# Exploring a minibinder against a phage terminase small subunit

The target is a putative P27-family phage terminase small subunit from Aromatoleum.

Target sequence: MTIAPKPPRAPADLSPAARKLWAKLHDDYVIDDAARLATLHEGLRAYDRAAEAAAIVTAQGITVLDRYGVPKVNPAVDVEHRSRTLFLAAMKQLQFKVDDAPPPKIGRPPRGR

Starting binder: MSEEEELREFVLELLGIPSSPGAIEPRNPGREMPAMLEIMIDFVRVFYPDEFAAWRARRRAAR

This is the structural model for those sequences.
């Protein structure tokens, strides 16, 4: 009989939204080695930064004025881009198994096409 | 195919699934929408809508 261990508590530096994701993932998956837990933590912190940066862009726009009144790209745009990329990288690195992976797509023409 | 099914396929491509050795195992194998997929679908809708739209357009052009 396998008794599931108590899932690790969500790190305190995660937002309430990211803590919900942590809990949902531990509800469906066993993630208990230190390296994977660190990767998930790093990824969820990036998730929070992406959401925060997106809110800043929404509030201020993609262009802001510098101190001379000249338009420039809002720095939060780059923070959002980098942070969503870091979250994807963490999720890809974690390699969650999906049971219904599609079969290989080996399509050959019947003749020399 | 529903938009949700298309989003699921896009997420799987984005993450490079199917699994490799050492994949994190699900507690409930065969679950139709595990939390990982639900999370990633919602994330893509918010952060990658243009990328999904482009992928969808390319898929529909291929016959």
């Amino acid at each position: 009989m396998t008794i599931a261990p108590k899932p690790p508590r969500a790190p305190a530096d995660l937002s309430p939204a990211a803590r919900k994701l942590w809990a949902k993932l531990h509800d469906d998956y066993v993630i208990d080695d230190a390296a994977r837990l660190a990767t998930l933590h790093e990824g969820l912190r990036a998730y929070d930064r992406a959401a925060e940066a997106a809110a800043i862009v929404t509030a201020q726009g993609i262009t802001v004025l510098d101190r001379y009144g000249v338009p420039k790209v809002n720095p939060a745009v780059d923070v959002e881009h980098r942070s969503r990329t870091l979250f994807l990288a963490a999720m890809k690195q974690l390699q969650f198994k999906v049971d219904d992976a599609p079969p290989p797509k080996i399509g050959r023409p019947p003749r020399g096409r | 195919m529903s938009e949700e099914e298309e989003l699921r396929e896009f997420v799987l491509e984005l993450l490079g699934i199917p699994s490799s050795p050492g994949a994190i195992e699900p507690r409930n194998p065969g679950r139709e929408m595990p939390a990982m997929l639900e999370i990633m679908i919602d994330f893509v809708r918010v952060f990658y809508p243009d990328e999904f739209a482009a992928w969808r357009a390319r898929r529909r052009a291929a016959r």

All structures and outcomes below are computed predictions, plausible but unverified by experiment.

## Step 1: M40V/F43P

The M40V/F43P variant's affinity probably sinks far below that of the starting design, which remains the current lead. In the binder's second helix, M40 touches target F87 and M91, while F43 rests against target Y47, R84 and F87. The variant has no reliable modelled placement. Both replacements shrink hydrophobic side chains, and proline may also disrupt the helix.

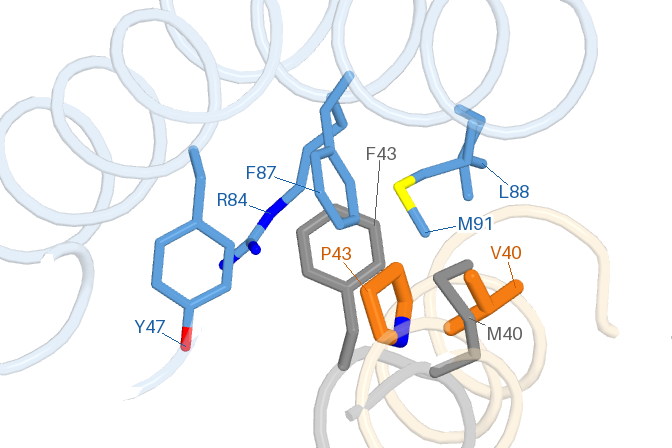
M40V/F43P near target Y47, R84, F87 and M91, with old side chains in gray, new ones in orange and target residues in blue. Here and below, any dashes link polar atoms that lie close in one sampled model; the text follows the consensus of the predictions, so the two can differ.

## Step 2: F47H/E51F

Bearing F47H/E51F, the binder is predicted to bind less strongly. Further along the second helix, histidine keeps F47's contact with target R84 but loses A50 and E80. Phenylalanine cannot reproduce E51's salt bridge to R84 and finds no lasting partner. Either loss could matter.

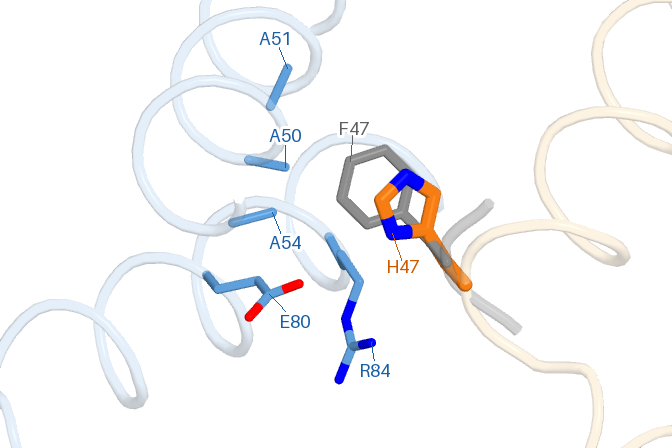
F47H beside target A50, E80 and R84.

## Step 3: R27V/F47K

The predicted binding verdict for R27V/F47K is a decline. R27, in the binder's loop, hydrogen-bonds to the backbone of target H26, D27 and Y29. Valine cannot do this, although the main-chain bond to target D28 survives. Lysine at 47 loses target A50 and E80, and the binder's E51 salt bridge also disappears.

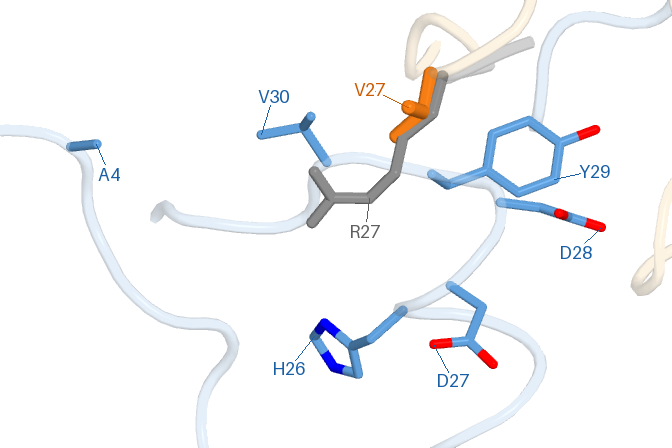
R27V beside target H26, D27, D28, Y29 and V30.

## Step 4: A23S/P34K

A23S/P34K is a predicted gain for binding and becomes the current lead. In the loop, serine keeps alanine's contact with target K97 and adds a hydrogen bond to the Q95 backbone. At the start of the second helix, K34 trades proline's contact with target Y29 for a main-chain hydrogen bond to D28. Binder R27 also reaches the backbone of target P5. The added polar contacts may explain the gain, but neither replacement is tested alone.

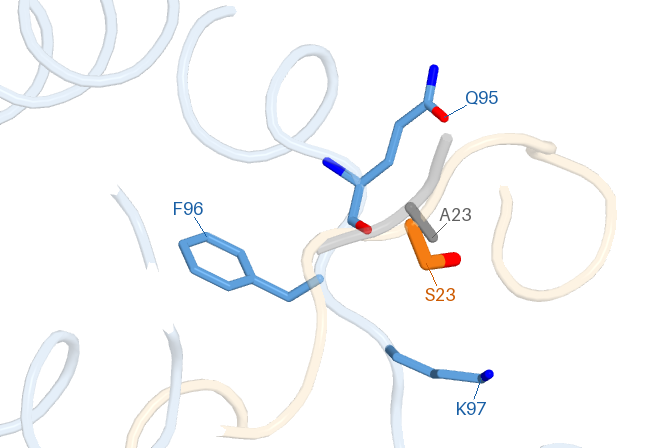
A23S beside target Q95, F96 and K97.

## Step 5: P21D/R27K

The P21D/R27K variant's affinity probably falls well below the current lead's. Loop position 21 only grazes target Q95, before and after. Lysine at 27 keeps the hydrogen bond to the target's H26 backbone but loses those to P5 and Y29, plausibly because its amine cannot span as many acceptors as arginine's broad guanidinium group.

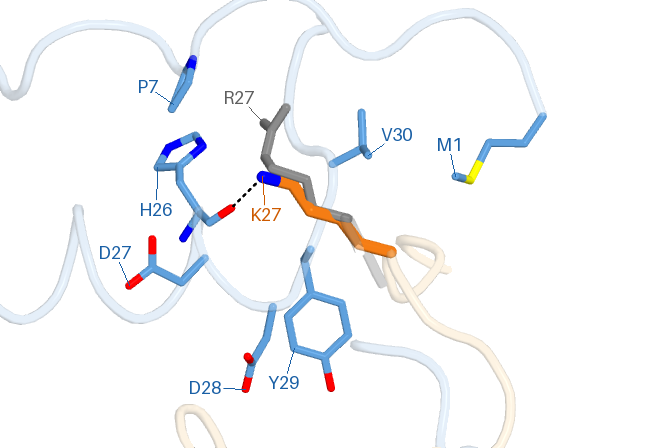
R27K near target P7, H26, D28 and Y29.

## Step 6: S23I/F43V

With S23I/F43V, the binder is expected to bind much less strongly. Isoleucine gives up serine's side-chain hydrogen bond and the contact with target K97, though it touches R36 and bonds to Q95 through its main chain. Valine at 43 reaches only target F87, losing Y47 and R84. Losing the ring's broad coverage is a plausible contributor.

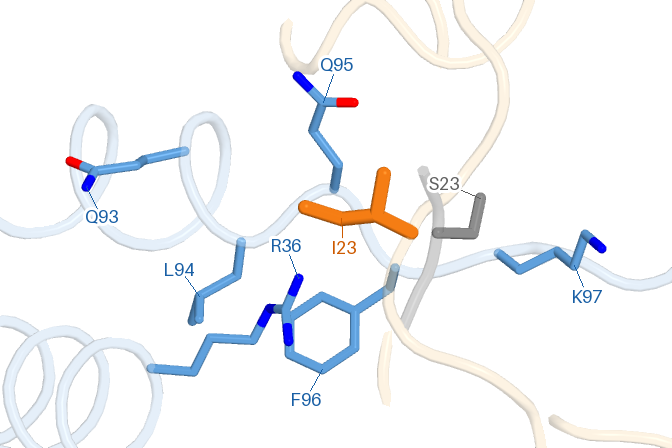
S23I among target R36, Q95 and K97.

## Step 7: L15M/I24V

For L15M/I24V, the computed verdict on binding is little change, and the current lead stays. In the binder's first helix, methionine meets target M91 and K92 just as leucine does. In the loop, the smaller valine loses target I31, R36 and a main-chain bond to Q95, but keeps Y29, L94 and F96. That hydrophobic patch may be enough.

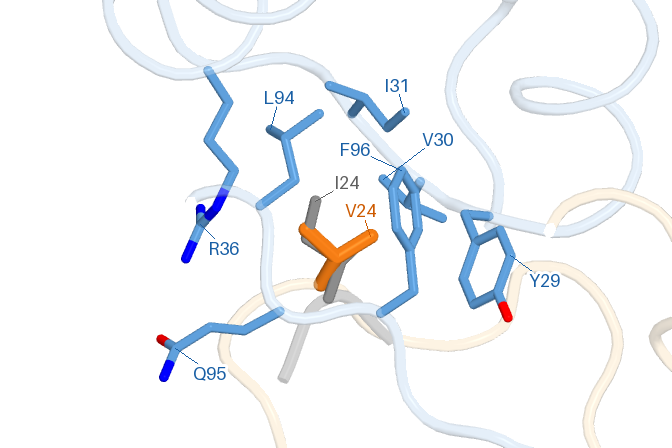
I24V among target Y29, I31, R36, L94 and F96.

## Step 8: R27K/F47Y

R27K/F47Y is a predicted loss for binding. Lysine again misses the backbone of target P5 and Y29. Tyrosine at 47 keeps most of phenylalanine's neighbours and adds hydrogen bonds to the backbone of target A50 and A51, while the binder's E51 loses its salt bridge. The new bonds apparently fail to offset the losses.

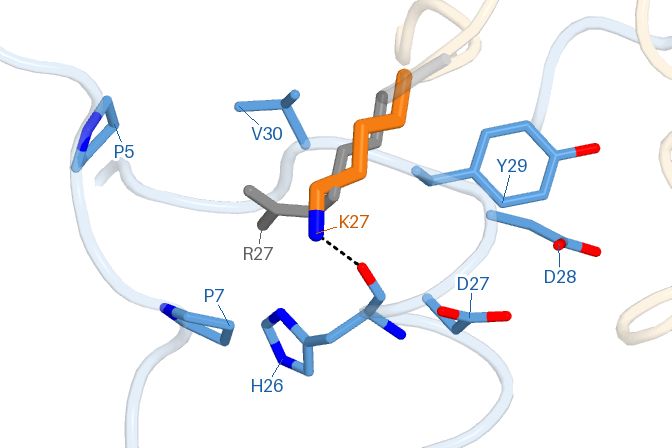
R27K near target P5, P7, H26 and Y29.

## Step 9: R27K

The R27K variant's affinity probably drops below the current lead's. Tested alone, lysine preserves the positive charge and the contacts with target D27 through V30, yet loses P7 and the hydrogen bonds to P5 and Y29. This suggests that arginine's shape and bonding pattern matter beyond its charge. The larger drop in step 5 hints at an added cost from P21D.

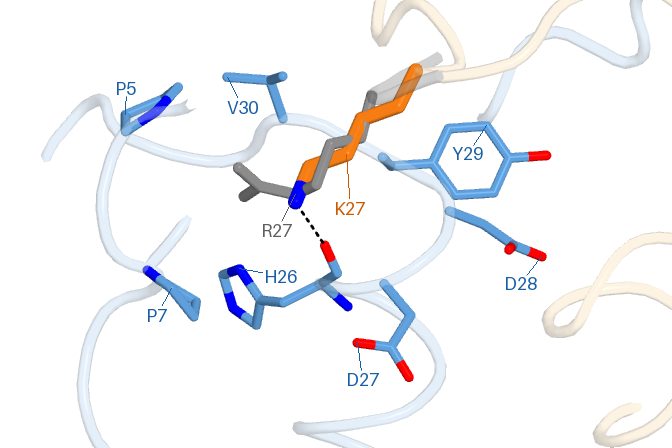
R27K with target P5, P7 and H26 through V30.

## Step 10: G22M/R27F

Carrying G22M/R27F, the binder is predicted to bind far more weakly. The model cannot place it with confidence, so its new contacts are unknown. Phenylalanine lacks R27's side-chain hydrogen-bond donors, and methionine may strain the loop where G22's main chain bonds to target R36.

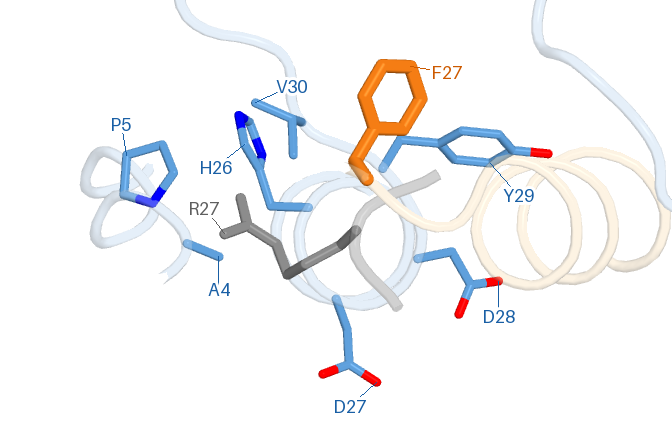
R27F, laid onto the earlier design's pose, near target P5, H26, D28 and Y29.

## Step 11: K34P/F47Y

The predicted verdict for K34P/F47Y is steady binding, leaving the current lead in place. Restoring proline swaps the hydrogen bond to target D28 for the original Y29 contact. Tyrosine keeps target A50, E80 and R84 and bonds to the A51 backbone. Both replacements seem tolerable, unless their effects cancel.

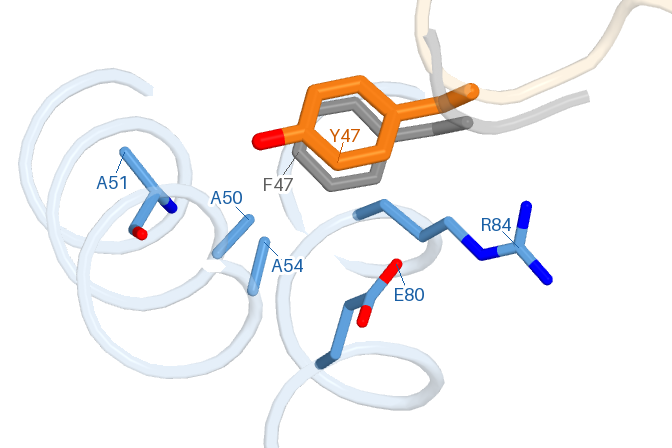
F47Y beside target A50, A51, E80 and R84.

## Step 12: L12Y

L12Y is a computed gain for binding and becomes the current lead. Leucine, in the binder's first helix, touches target V98; tyrosine keeps that contact and extends to P102. Aromatic rings sit well against proline, so wider coverage of the target's tail is a reasonable explanation.

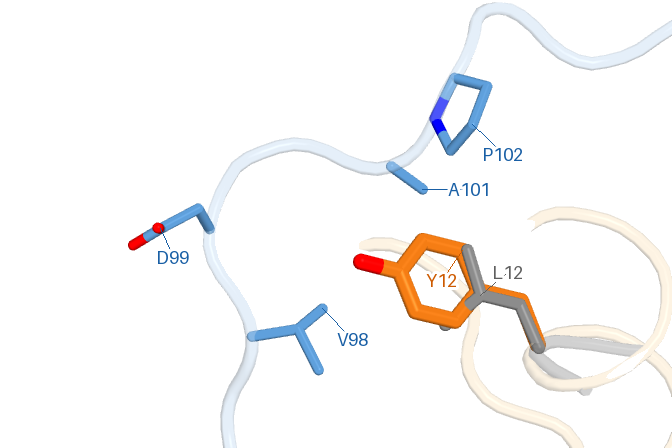
L12Y beside target V98 and P102.

## Step 13: I17L/P21A

The I17L/P21A variant's affinity probably rises above the current lead's, and both replacements are carried forward. Loop residue 17 shifts from target V98 to Q95, while binder P18 takes over at V98. Position 21 stays at the fringe, brushing target Q95 instead of K97. The loop may settle more comfortably, but these small exchanges do not clearly explain the gain.

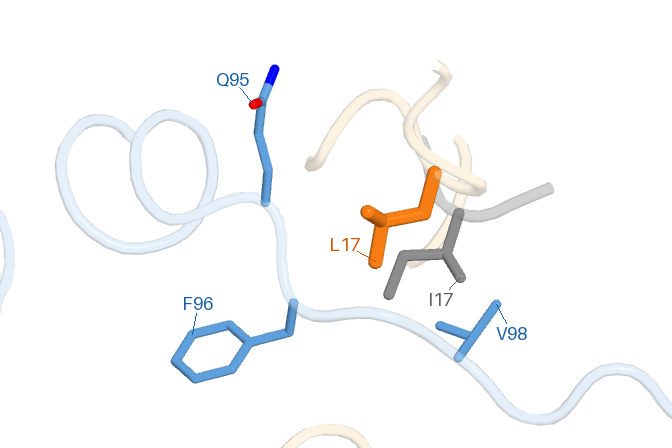
I17L near target Q95, F96 and V98.

## Step 14: P26M

Bearing P26M, the binder is expected to bind much less strongly. The loop's proline touches target K97, and methionine adds Y29, V98 and D99. However, binder I24 loses its main-chain bond to K97, P18 leaves V98, and M33 leaves Y29. Proline's rigidity may organise the loop in a way that extra contacts cannot replace.

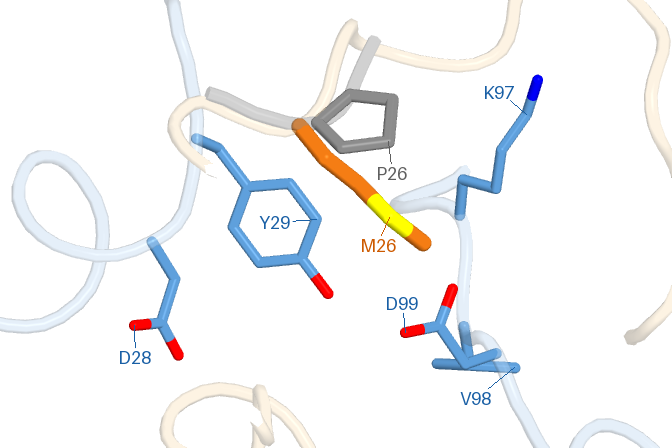
P26M among target Y29, K97, V98 and D99.

## Step 15: I39F

For I39F, the predicted verdict is sharply worsened binding. In the second helix, isoleucine nestles against target L21 and L25. Phenylalanine keeps L21 but exchanges L25 for Y47 and F87, while binder R27 loses its bond to target P5. The ring may be too bulky here, shifting the binder's seating.

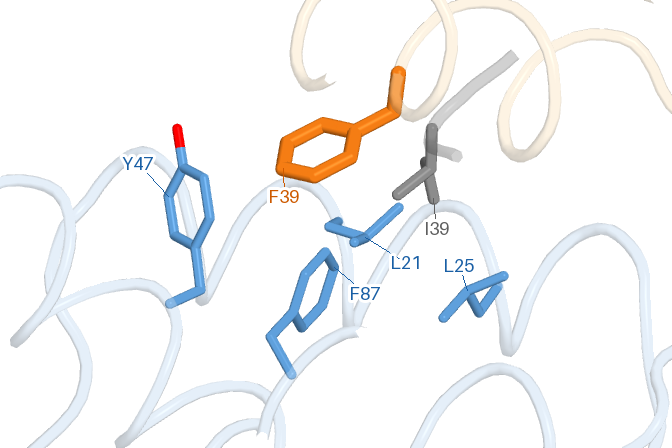
I39F among target L21, L25, Y47 and F87.

## Step 16: S20G/P26M

S20G/P26M is a large predicted loss for binding. Loop position 20 has no persistent target partner with either residue. Methionine again adds target Y29 and D99, while binder R27 loses its bond to P5, and M33 and K34 let go of target D28. P26M alone causes a large predicted drop, so glycine's share is unclear.

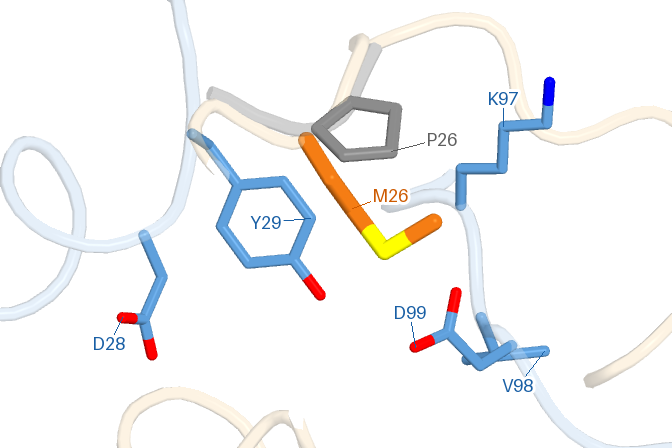
P26M near target D28, Y29, K97 and D99.

## Step 17: S20G/R27K

The S20G/R27K variant's affinity probably ends up far below the current lead's. Lysine once more loses the bonds to target P5 and Y29, and position 20 still makes no lasting contact. The drop exceeds that of R27K alone, perhaps because glycine loosens the loop, though the lead has also changed since step 9.

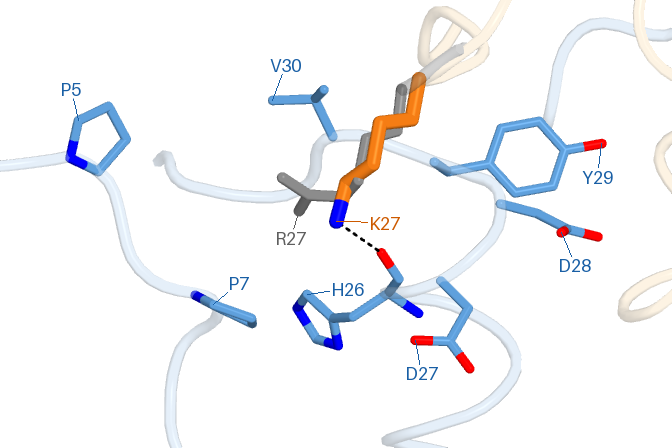
R27K beside target P5, H26, D28 and Y29.

## The resulting design

The best design is the lead from step 13, carrying L12Y/I17L/P21A/A23S/P34K. It has a confidently modelled interface and is predicted to bind far better than the start.

Final binder: MSEEEELREFVYELLGLPSSAGSIEPRNPGREMKAMLEIMIDFVRVFYPDEFAAWRARRRAAR

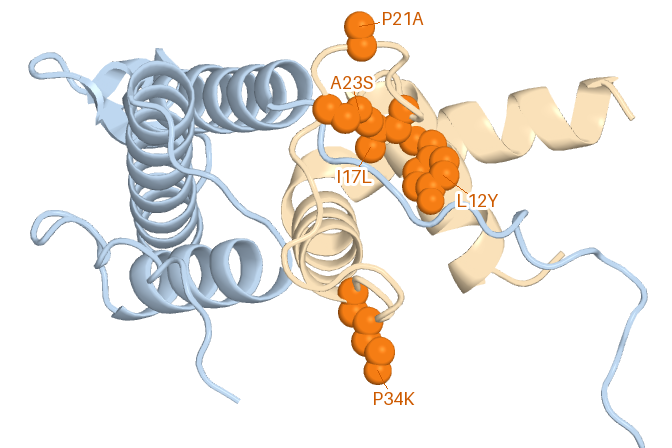
The whole final complex, with the target in pale blue, the binder in pale orange and side chains that differ from the start as orange spheres.

## What this target wants

In the binder's loop, the predictions favor arginine at 27, bonding to the backbone of target P5, H26 and Y29, and proline at 26. Position 24 suits a branched hydrophobic residue against target Y29, L94 and F96. Serine at 23 with lysine at 34, and leucine at 17 with alanine at 21, are favored as pairs. In the first helix, tyrosine is favored at 12, near target V98, and leucine or methionine appears to suit 15.

In the second helix, the predictions favor isoleucine at 39 against target L21 and L25. On evidence from paired replacements, they also favor keeping M40 and F43 over target F87, phenylalanine or tyrosine at 47, and E51 opposite target R84.

The predictions argue most directly against lysine at 27, methionine at 26 and phenylalanine at 39. Shrinking F43 or replacing G22 also looks risky. A side chain that touches more of the target can still lower predicted affinity, so check what its neighbours lose.